# Shaping a nanobody against the tellurite resistance protein TerB

A surface that mixes oily side chains with charged ones asks two things of a binder. It has to cover the nonpolar patches closely, and it has to give any polar group it buries a partner to replace the lost water. This site on the tellurite resistance protein TerB, from Bacteroidota, is such a surface: mostly helical, with leucines, isoleucines and aromatic rings lying among arginines, glutamates and asparagines.

The target sequence is: MNQNYQLGLLHLVHLLIGADGIIDIRELEALCKITADEKISDEVLRFFEETKSNKSEREIYDSGLEHLQLCSDQEKLKIFALLYCLSEIDGRVHVKEIRLLLYSINSAGIGFNDVVNYAKMNPSALS

The starting nanobody is: QVQLQESGGGLVQPGGSLRLSCAASGLTFDLLLLGWFRQAPGKEREFVAMIVWGSPLTDYADSVKGRFTISRDNGKNTVYLQMDSLKPEDTAVYYCAALVVLDPFEPSESDILSWGQGTQVTVSS

Structure prediction before any mutation:
Amino acid sequence: MNQNYQLGLLHLVHLLIGADGIIDIRELEALCKITADEKISDEVLRFFEETKSNKSEREIYDSGLEHLQLCSDQEKLKIFALLYCLSEIDGRVHVKEIRLLLYSINSAGIGFNDVVNYAKMNPSALS
Amino acid sequence: QVQLQESGGGLVQPGGSLRLSCAASGLTFDLLLLGWFRQAPGKEREFVAMIVWGSPLTDYADSVKGRFTISRDNGKNTVYLQMDSLKPEDTAVYYCAALVVLDPFEPSESDILSWGQGTQVTVSS
Repeated sequence: MNQNYQLGLLHLVHLLIGADGIIDIRELEALCKITADEKISDEVLRFFEETKSNKSEREIYDSGLEHLQLCSDQEKLKIFALLYCLSEIDGRVHVKEIRLLLYSINSAGIGFNDVVNYAKMNPSALS
Repeated sequence: QVQLQESGGGLVQPGGSLRLSCAASGLTFDLLLLGWFRQAPGKEREFVAMIVWGSPLTDYADSVKGRFTISRDNGKNTVYLQMDSLKPEDTAVYYCAALVVLDPFEPSESDILSWGQGTQVTVSS
């Protein structure tokens, strides 16, 4: 398990779920599944919680991107496919979530179509 | 370069329906959003609805949720706005727009790549 992969994922999932200020139970269930499937340890979770305290959303985002830049292209693709699936859970996506997702994919140098195709080929990640 | 052409505007009575179309050409998949905005006389242009090109992800202004539906036709490069239960306050020029995301948190006018010429929707008895 690459800690940059896990922390990059946690930073971006945190921002995506919280973007509209409404916490959906399906999103929380998906977060729990992601944490378990990616074998994210309590140590990494505590580190993330401590690191994000006293940080603005933009500071948390910048930290997430720093972690992603240390990931392989395959790791980045997997992260964005998970985020895409999370944003698609009930078709209920706020423009703030869409902006975050699209900007992040472009900043990472990953093709949006590659993300969508990967998600379609690996749908069980969140279902 | 992205070019957009709207159609489908017109005069309708309150409670009626219209379907707007936006034909797009020159599209790329580099973070493209397609959306509808509207401008009533004497008011600033306001967001109505948007769709992510290549996915089912959509969003709506609160004032139109449940009445308007944005969609696209796969293969026709066309975005639609189905407007049901129309009210006099929906009277406006409706513009199709193509957008890219330039900042993850702050929308701006710089996000807009292209506007259509607009189509008039008038709701009156």

Residues are numbered sequentially along each chain, so the nanobody's numbers follow no antibody scheme. Every structure and outcome here is a computer prediction, with nothing measured in the lab. Each variant is built on the current lead, the best design so far, and compared with it.

1. The first variant combines L31Y in CDR1 with P104Y in CDR3. The binder's L31 rests against the target's L102 and N106, while its P104 meets the target's Y61, L100 and Y103. The pair is predicted to be severely damaging, and the model cannot place the nanobody with confidence. Two large rings may be more than these spots can hold, though either could be responsible. The starting design remains the lead.

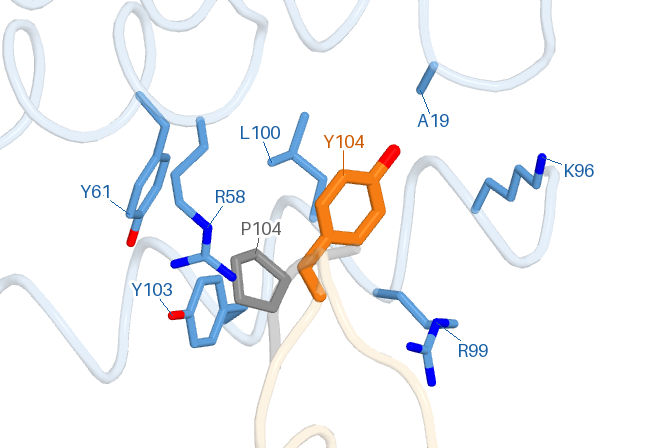
P104Y near the target's Y61, L100 and Y103, with the old side chain in gray, the new one in orange and target residues in blue. In every panel, a dashed line is a polar contact in that particular model; the discussion ignores those that don't recur across predictions.

2. S55F in CDR2 comes together with V101E in CDR3. The small serine sits against the target's Y84 and F112, and the valine against its R99, L102 and Y103. This variant is far less likely to bind, by the model, and has no reliable pose. Phenylalanine could crowd the two target rings, or glutamate could bring a charge into largely nonpolar packing. Both mutations are dropped.

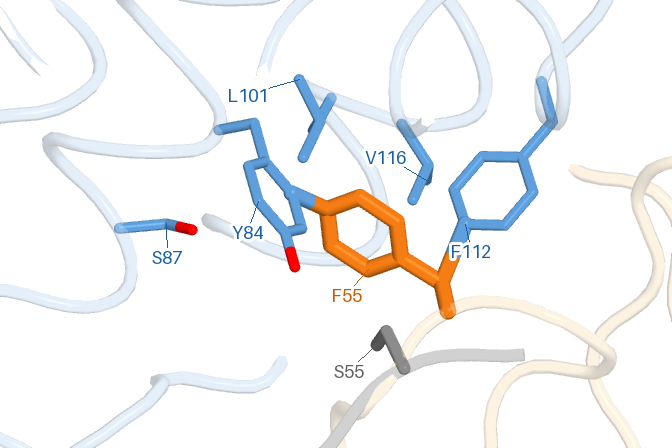
S55F beside the target's Y84 and F112.

3. P107Y replaces a CDR3 proline that leans on the target's R99. The mutation is computed to be unfavorable and is set aside. With no trustworthy pose, the contacts cannot say why, but swapping proline for a bulky, more flexible residue may disturb the loop.

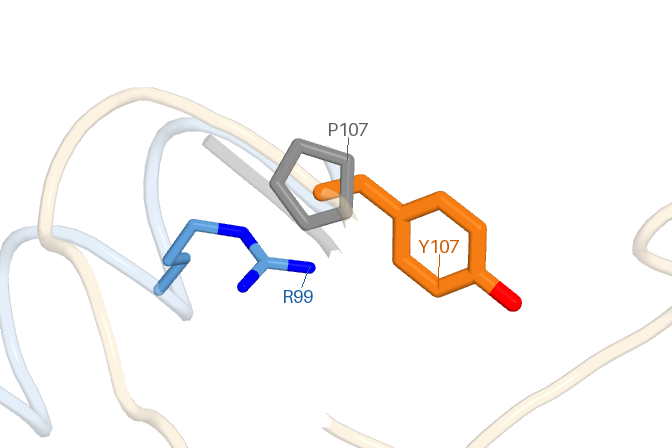
P107Y next to the target's R99.

4. Two CDR3 positions change at once, D103V and F105N. The aspartate forms a salt bridge with the target's R58 and a backbone hydrogen bond to its R99, and the phenylalanine lies against the target's E57, R58 and Y61. The prediction is strongly damaging, with no dependable placement, so the lead stays. A charge pair and a broad aromatic surface disappear together, and their costs cannot be separated here.

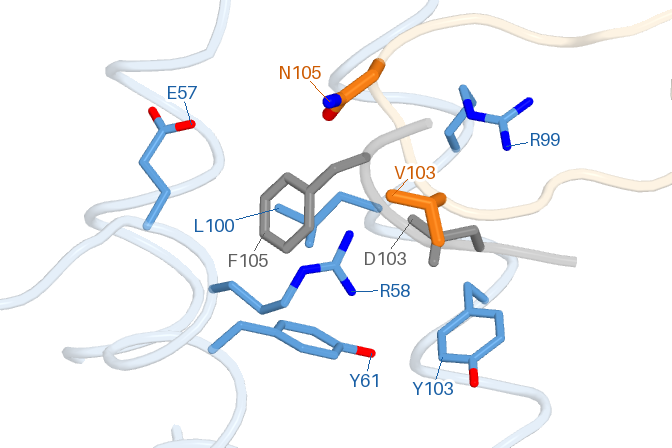
D103V and F105N, laid onto the earlier design's pose, near the target's E57, R58, Y61 and R99.

5. V101P alters the CDR3 valine that touches the target's R99, L102 and Y103. It is predicted to be advantageous, and this variant becomes the current lead. The proline packs only on R99 in this structure, and two other contacts fade: binder P104 with target L100, and binder P107 with target R99. Extra contact therefore does not explain the gain. Proline is compact and nonpolar like valine, and its ring may also hold the loop in a useful shape.

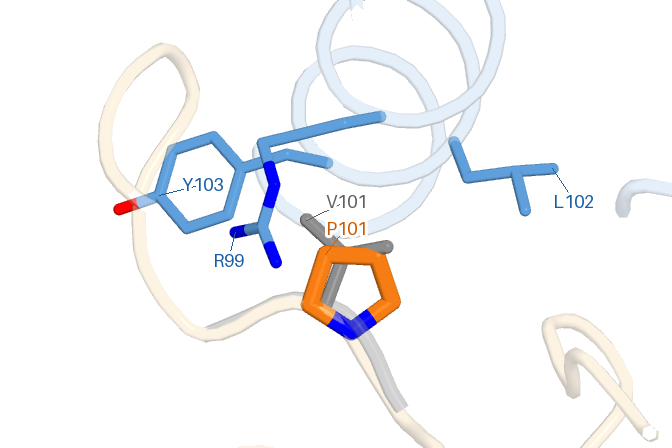
V101P among the target's R99, L102 and Y103.

6. D103F puts an aromatic ring in place of the binder aspartate that pairs with the target's R58 and bonds through its backbone to R99. The model finds this highly unfavorable and settles on no clear pose. Although a ring can stack against arginine, it cannot form a salt bridge, which is probably what this position needs. D103 is kept.

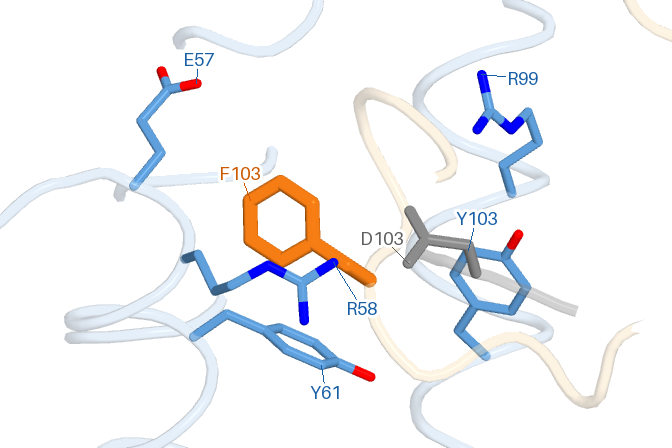
D103F near the target's R58 and R99.

7. L102D changes the binder's own L102, a CDR3 residue that only grazes the target's R99 and Y103. The mutation is predicted to be tolerated, with essentially no change, and the lead keeps its leucine. Aspartate makes the same faint contacts, while the binder's P101 picks up the target's L102. A side chain that accepts so different a chemistry probably faces mostly solvent.

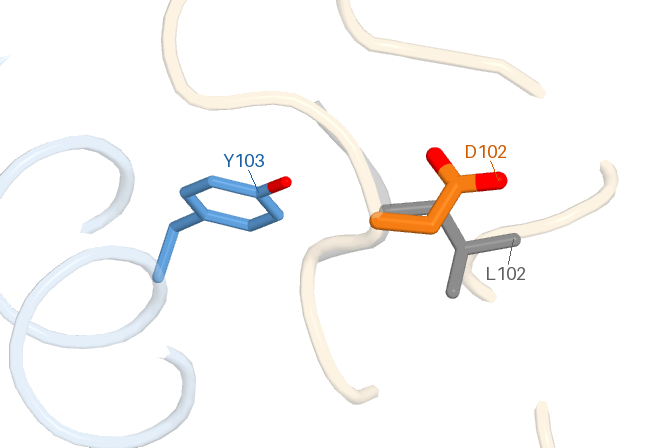
The binder's L102D beside the target's Y103.

8. L31T in CDR1 is paired with D59Y in CDR2. In the current lead, L31 touches the target's L102, I105, N106 and F112. The binder's D59 lies against the target's H94 and V95 and hydrogen bonds to the V95 backbone. Binding becomes much less likely, by the model, and no convincing complex emerges. Losing the aspartate's hydrogen bond is one plausible cause, but threonine's shorter reach could matter too. Neither mutation is kept.

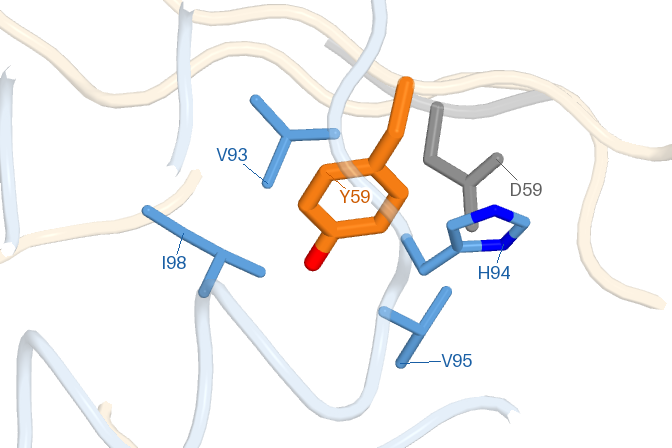
D59Y near the target's H94 and V95.

9. P101M exchanges the binder proline that rests on the target's R99 for a long, flexible side chain. This is computed to be very unfavorable, leaving the pose uncertain and the proline in place. Methionine is nonpolar, as valine and proline are, so that property alone seems insufficient. The position appears to want a compact residue that restricts the backbone.

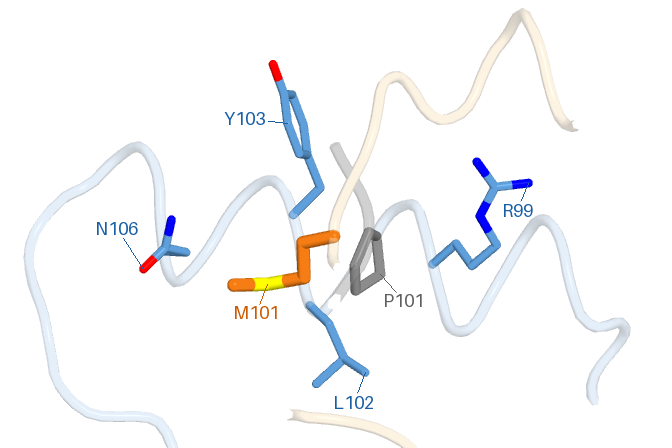
P101M near the target's R99, L102, Y103 and N106.

10. L33A trims a CDR1 leucine that contacts the target's I98 and L102. The mutation is predicted to be badly damaging and is discarded. No well-defined pose results, but a methyl group would probably fall short of those two oily side chains and leave a gap in the hydrophobic packing.

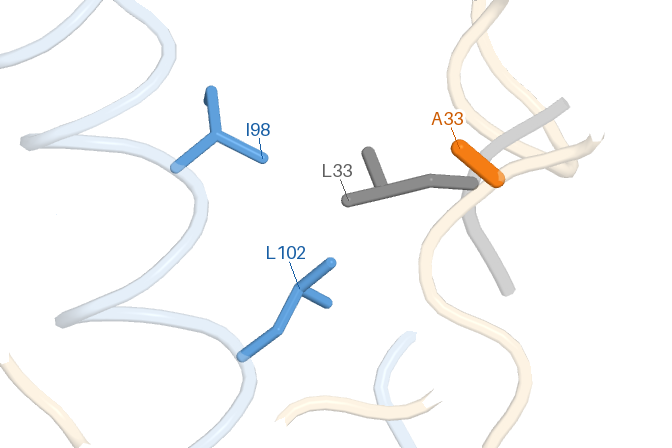
L33A facing the target's I98 and L102.

11. E106L changes a CDR3 glutamate whose backbone hydrogen bonds to the target's R99. The result is computed to be unfavorable, so the glutamate stays. The backbone bond survives, but the nearby packing shifts. The binder's P101 trades the target's R99 for L102 and Y103, and its P104 trades the target's Y61 for R99. That rearrangement may be costly, as may the loss of a negative charge near the target's arginines.

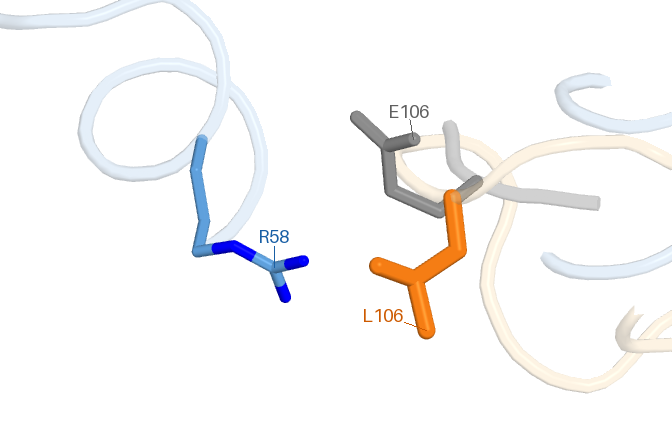
E106L with the target's R58.

12. D103G removes the side chain that forms the salt bridge to the target's R58, at a position whose backbone also bonds to the target's R99. By the model, this variant is far less likely to bind, and it is dropped. The backbone bond persists and the binder's F47 gains a contact with the target's V95, but the salt bridge is gone. Since both a large ring and no side chain at all do poorly here, the missing charge is the likeliest common cause.

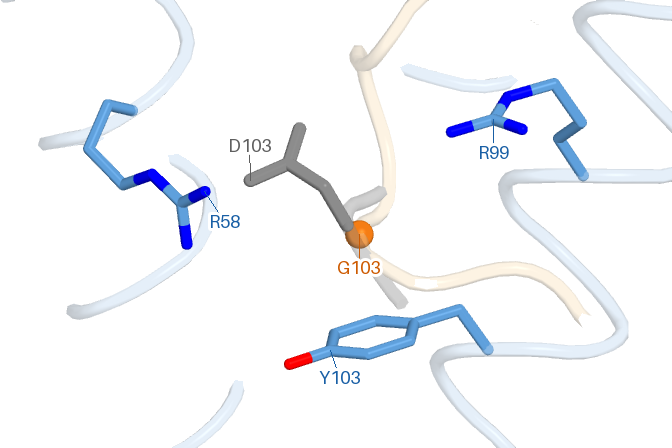
D103G near the target's R58 and R99.

13. L31N in CDR1 arrives with L102Q in CDR3. The binder's L31 packs against the target's L102, I105, N106 and F112, whereas its L102 only brushes the target's R99 and Y103. Together they are predicted to be advantageous, and both enter the current lead. N31 hydrogen bonds to the target's N106 through side chain and backbone, bonds to the backbone of I110 and F112, and packs on N106, G111 and F112. Q102 remains peripheral. Elsewhere, the target's L102 gains contact with the binder's P101 and loses it with V52. An amide that both donates and accepts hydrogen bonds suits the target's exposed backbone, which suggests a reason for the gain, although neither mutation is tested alone.

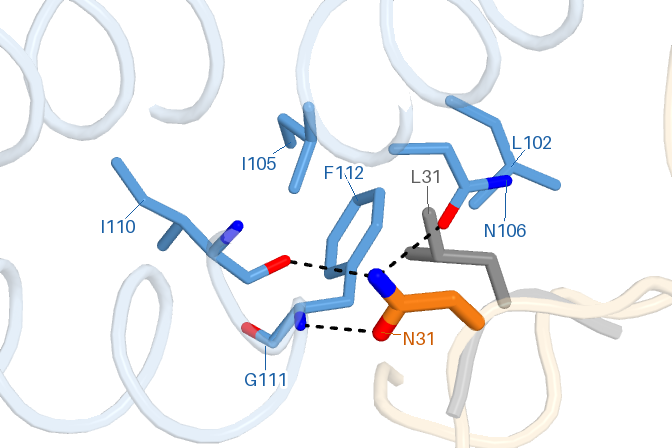
L31N beside the target's N106, I110, G111 and F112.

14. T58S takes a methyl group off a CDR2 threonine that makes only glancing contact with the target's V93 and I98. The model computes the change as favorable, and it is carried into the lead. Serine's contacts are just as slight, so they do not explain the improvement. An indirect effect on its binder neighbors L57 and D59 is possible.

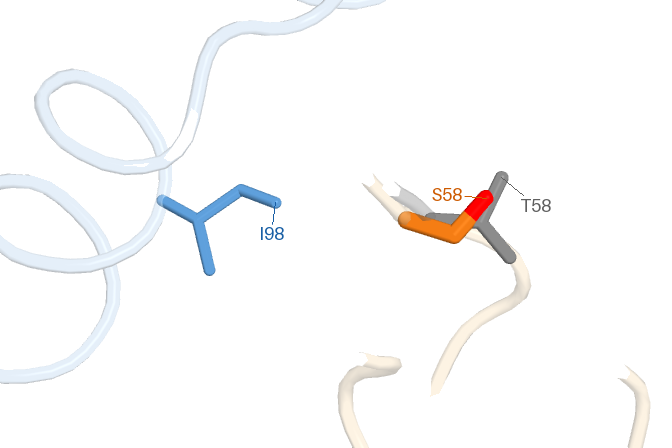
T58S near the target's I98.

15. P101D introduces a charge at the binder proline, which in the current lead touches the target's R99, L102 and Y103. It is predicted to be heavily damaging, with no credible pose, and is not kept. The nearby arginine apparently cannot compensate for putting a carboxylate against leucine and tyrosine and giving up the proline ring. The earlier variant containing V101E fits this reading, though it carries a second mutation.

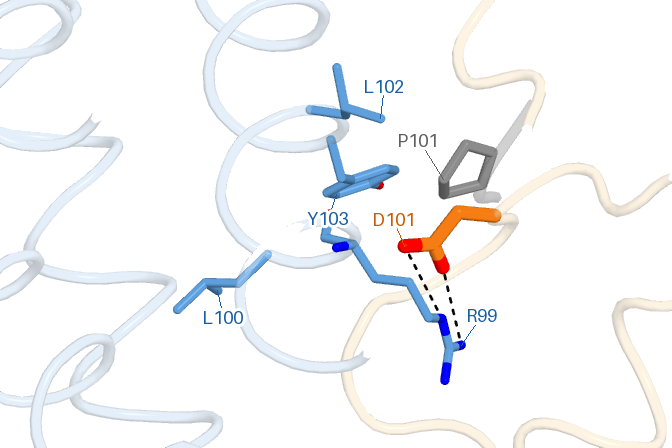
P101D among the target's R99, L102 and Y103.

16. Q102H replaces the CDR3 glutamine that skims the target's R99 and Y103. The prediction is neutral, and the lead keeps glutamine. Histidine retains only a faint touch on Y103, again suggesting that this side chain contributes little to the interface.

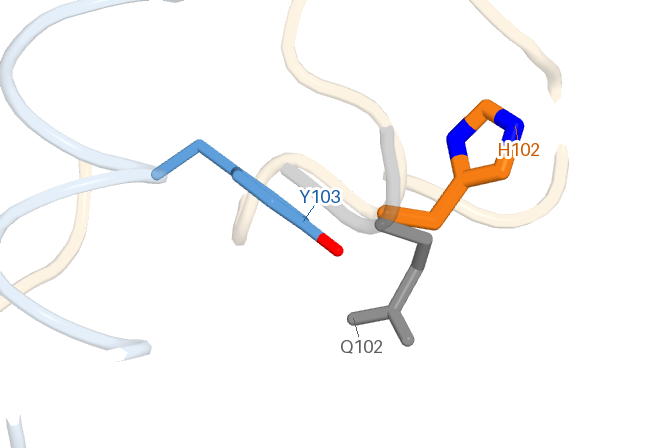
Q102H beside the target's Y103.

The best design overall is variant 14, which carries L31N, T58S, V101P and L102Q. By the model it is far more likely to bind than the starting nanobody, and its interface is predicted with confidence.

Its sequence is: QVQLQESGGGLVQPGGSLRLSCAASGLTFDNLLLGWFRQAPGKEREFVAMIVWGSPLSDYADSVKGRFTISRDNGKNTVYLQMDSLKPEDTAVYYCAALVPQDPFEPSESDILSWGQGTQVTVSS

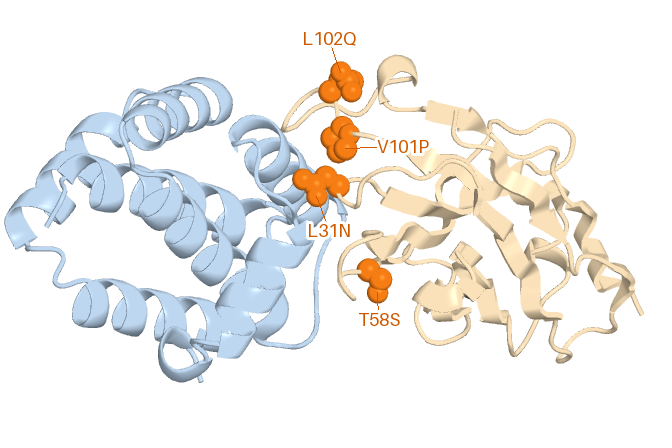
The whole final complex, with the target in pale blue, the binder in pale orange and the side chains that differ from the start as orange spheres.

So what do the predictions favor against TerB? In CDR3, they favor acidic partners for the target's arginines. The binder's D103, paired with R58, has the strongest support. Its D111 pairs with R99 but is never varied, and glutamate does better than leucine at binder position 106. Position 101 is best served by a compact nonpolar residue, with proline ahead of valine, while position 102 accepts varied side chains. The binder's P104 and F105 cover the area around the target's Y61, though each is changed only alongside another mutation.

In CDR1, the predictions favor a full-sized hydrophobic side chain at position 33, against the target's L102. The best design also has asparagine at 31, bonding to the target's N106 and nearby backbone, and D30 bonding to the target's N113. In CDR2, serine is preferred to threonine at 58. The binder's M50, V52, S55 and L57 cover the patch formed by the target's Y84, V95, I98 and F112, and D59 bonds to the V95 backbone, although none of these five is tested alone.

The changes to avoid, by the model, are removing the charge at binder position 103, shrinking L33 to alanine, and placing a long or acidic side chain at 101. Added aromatic bulk also deserves caution: every variant that introduces a tyrosine or phenylalanine is predicted to bind less well than the design it comes from.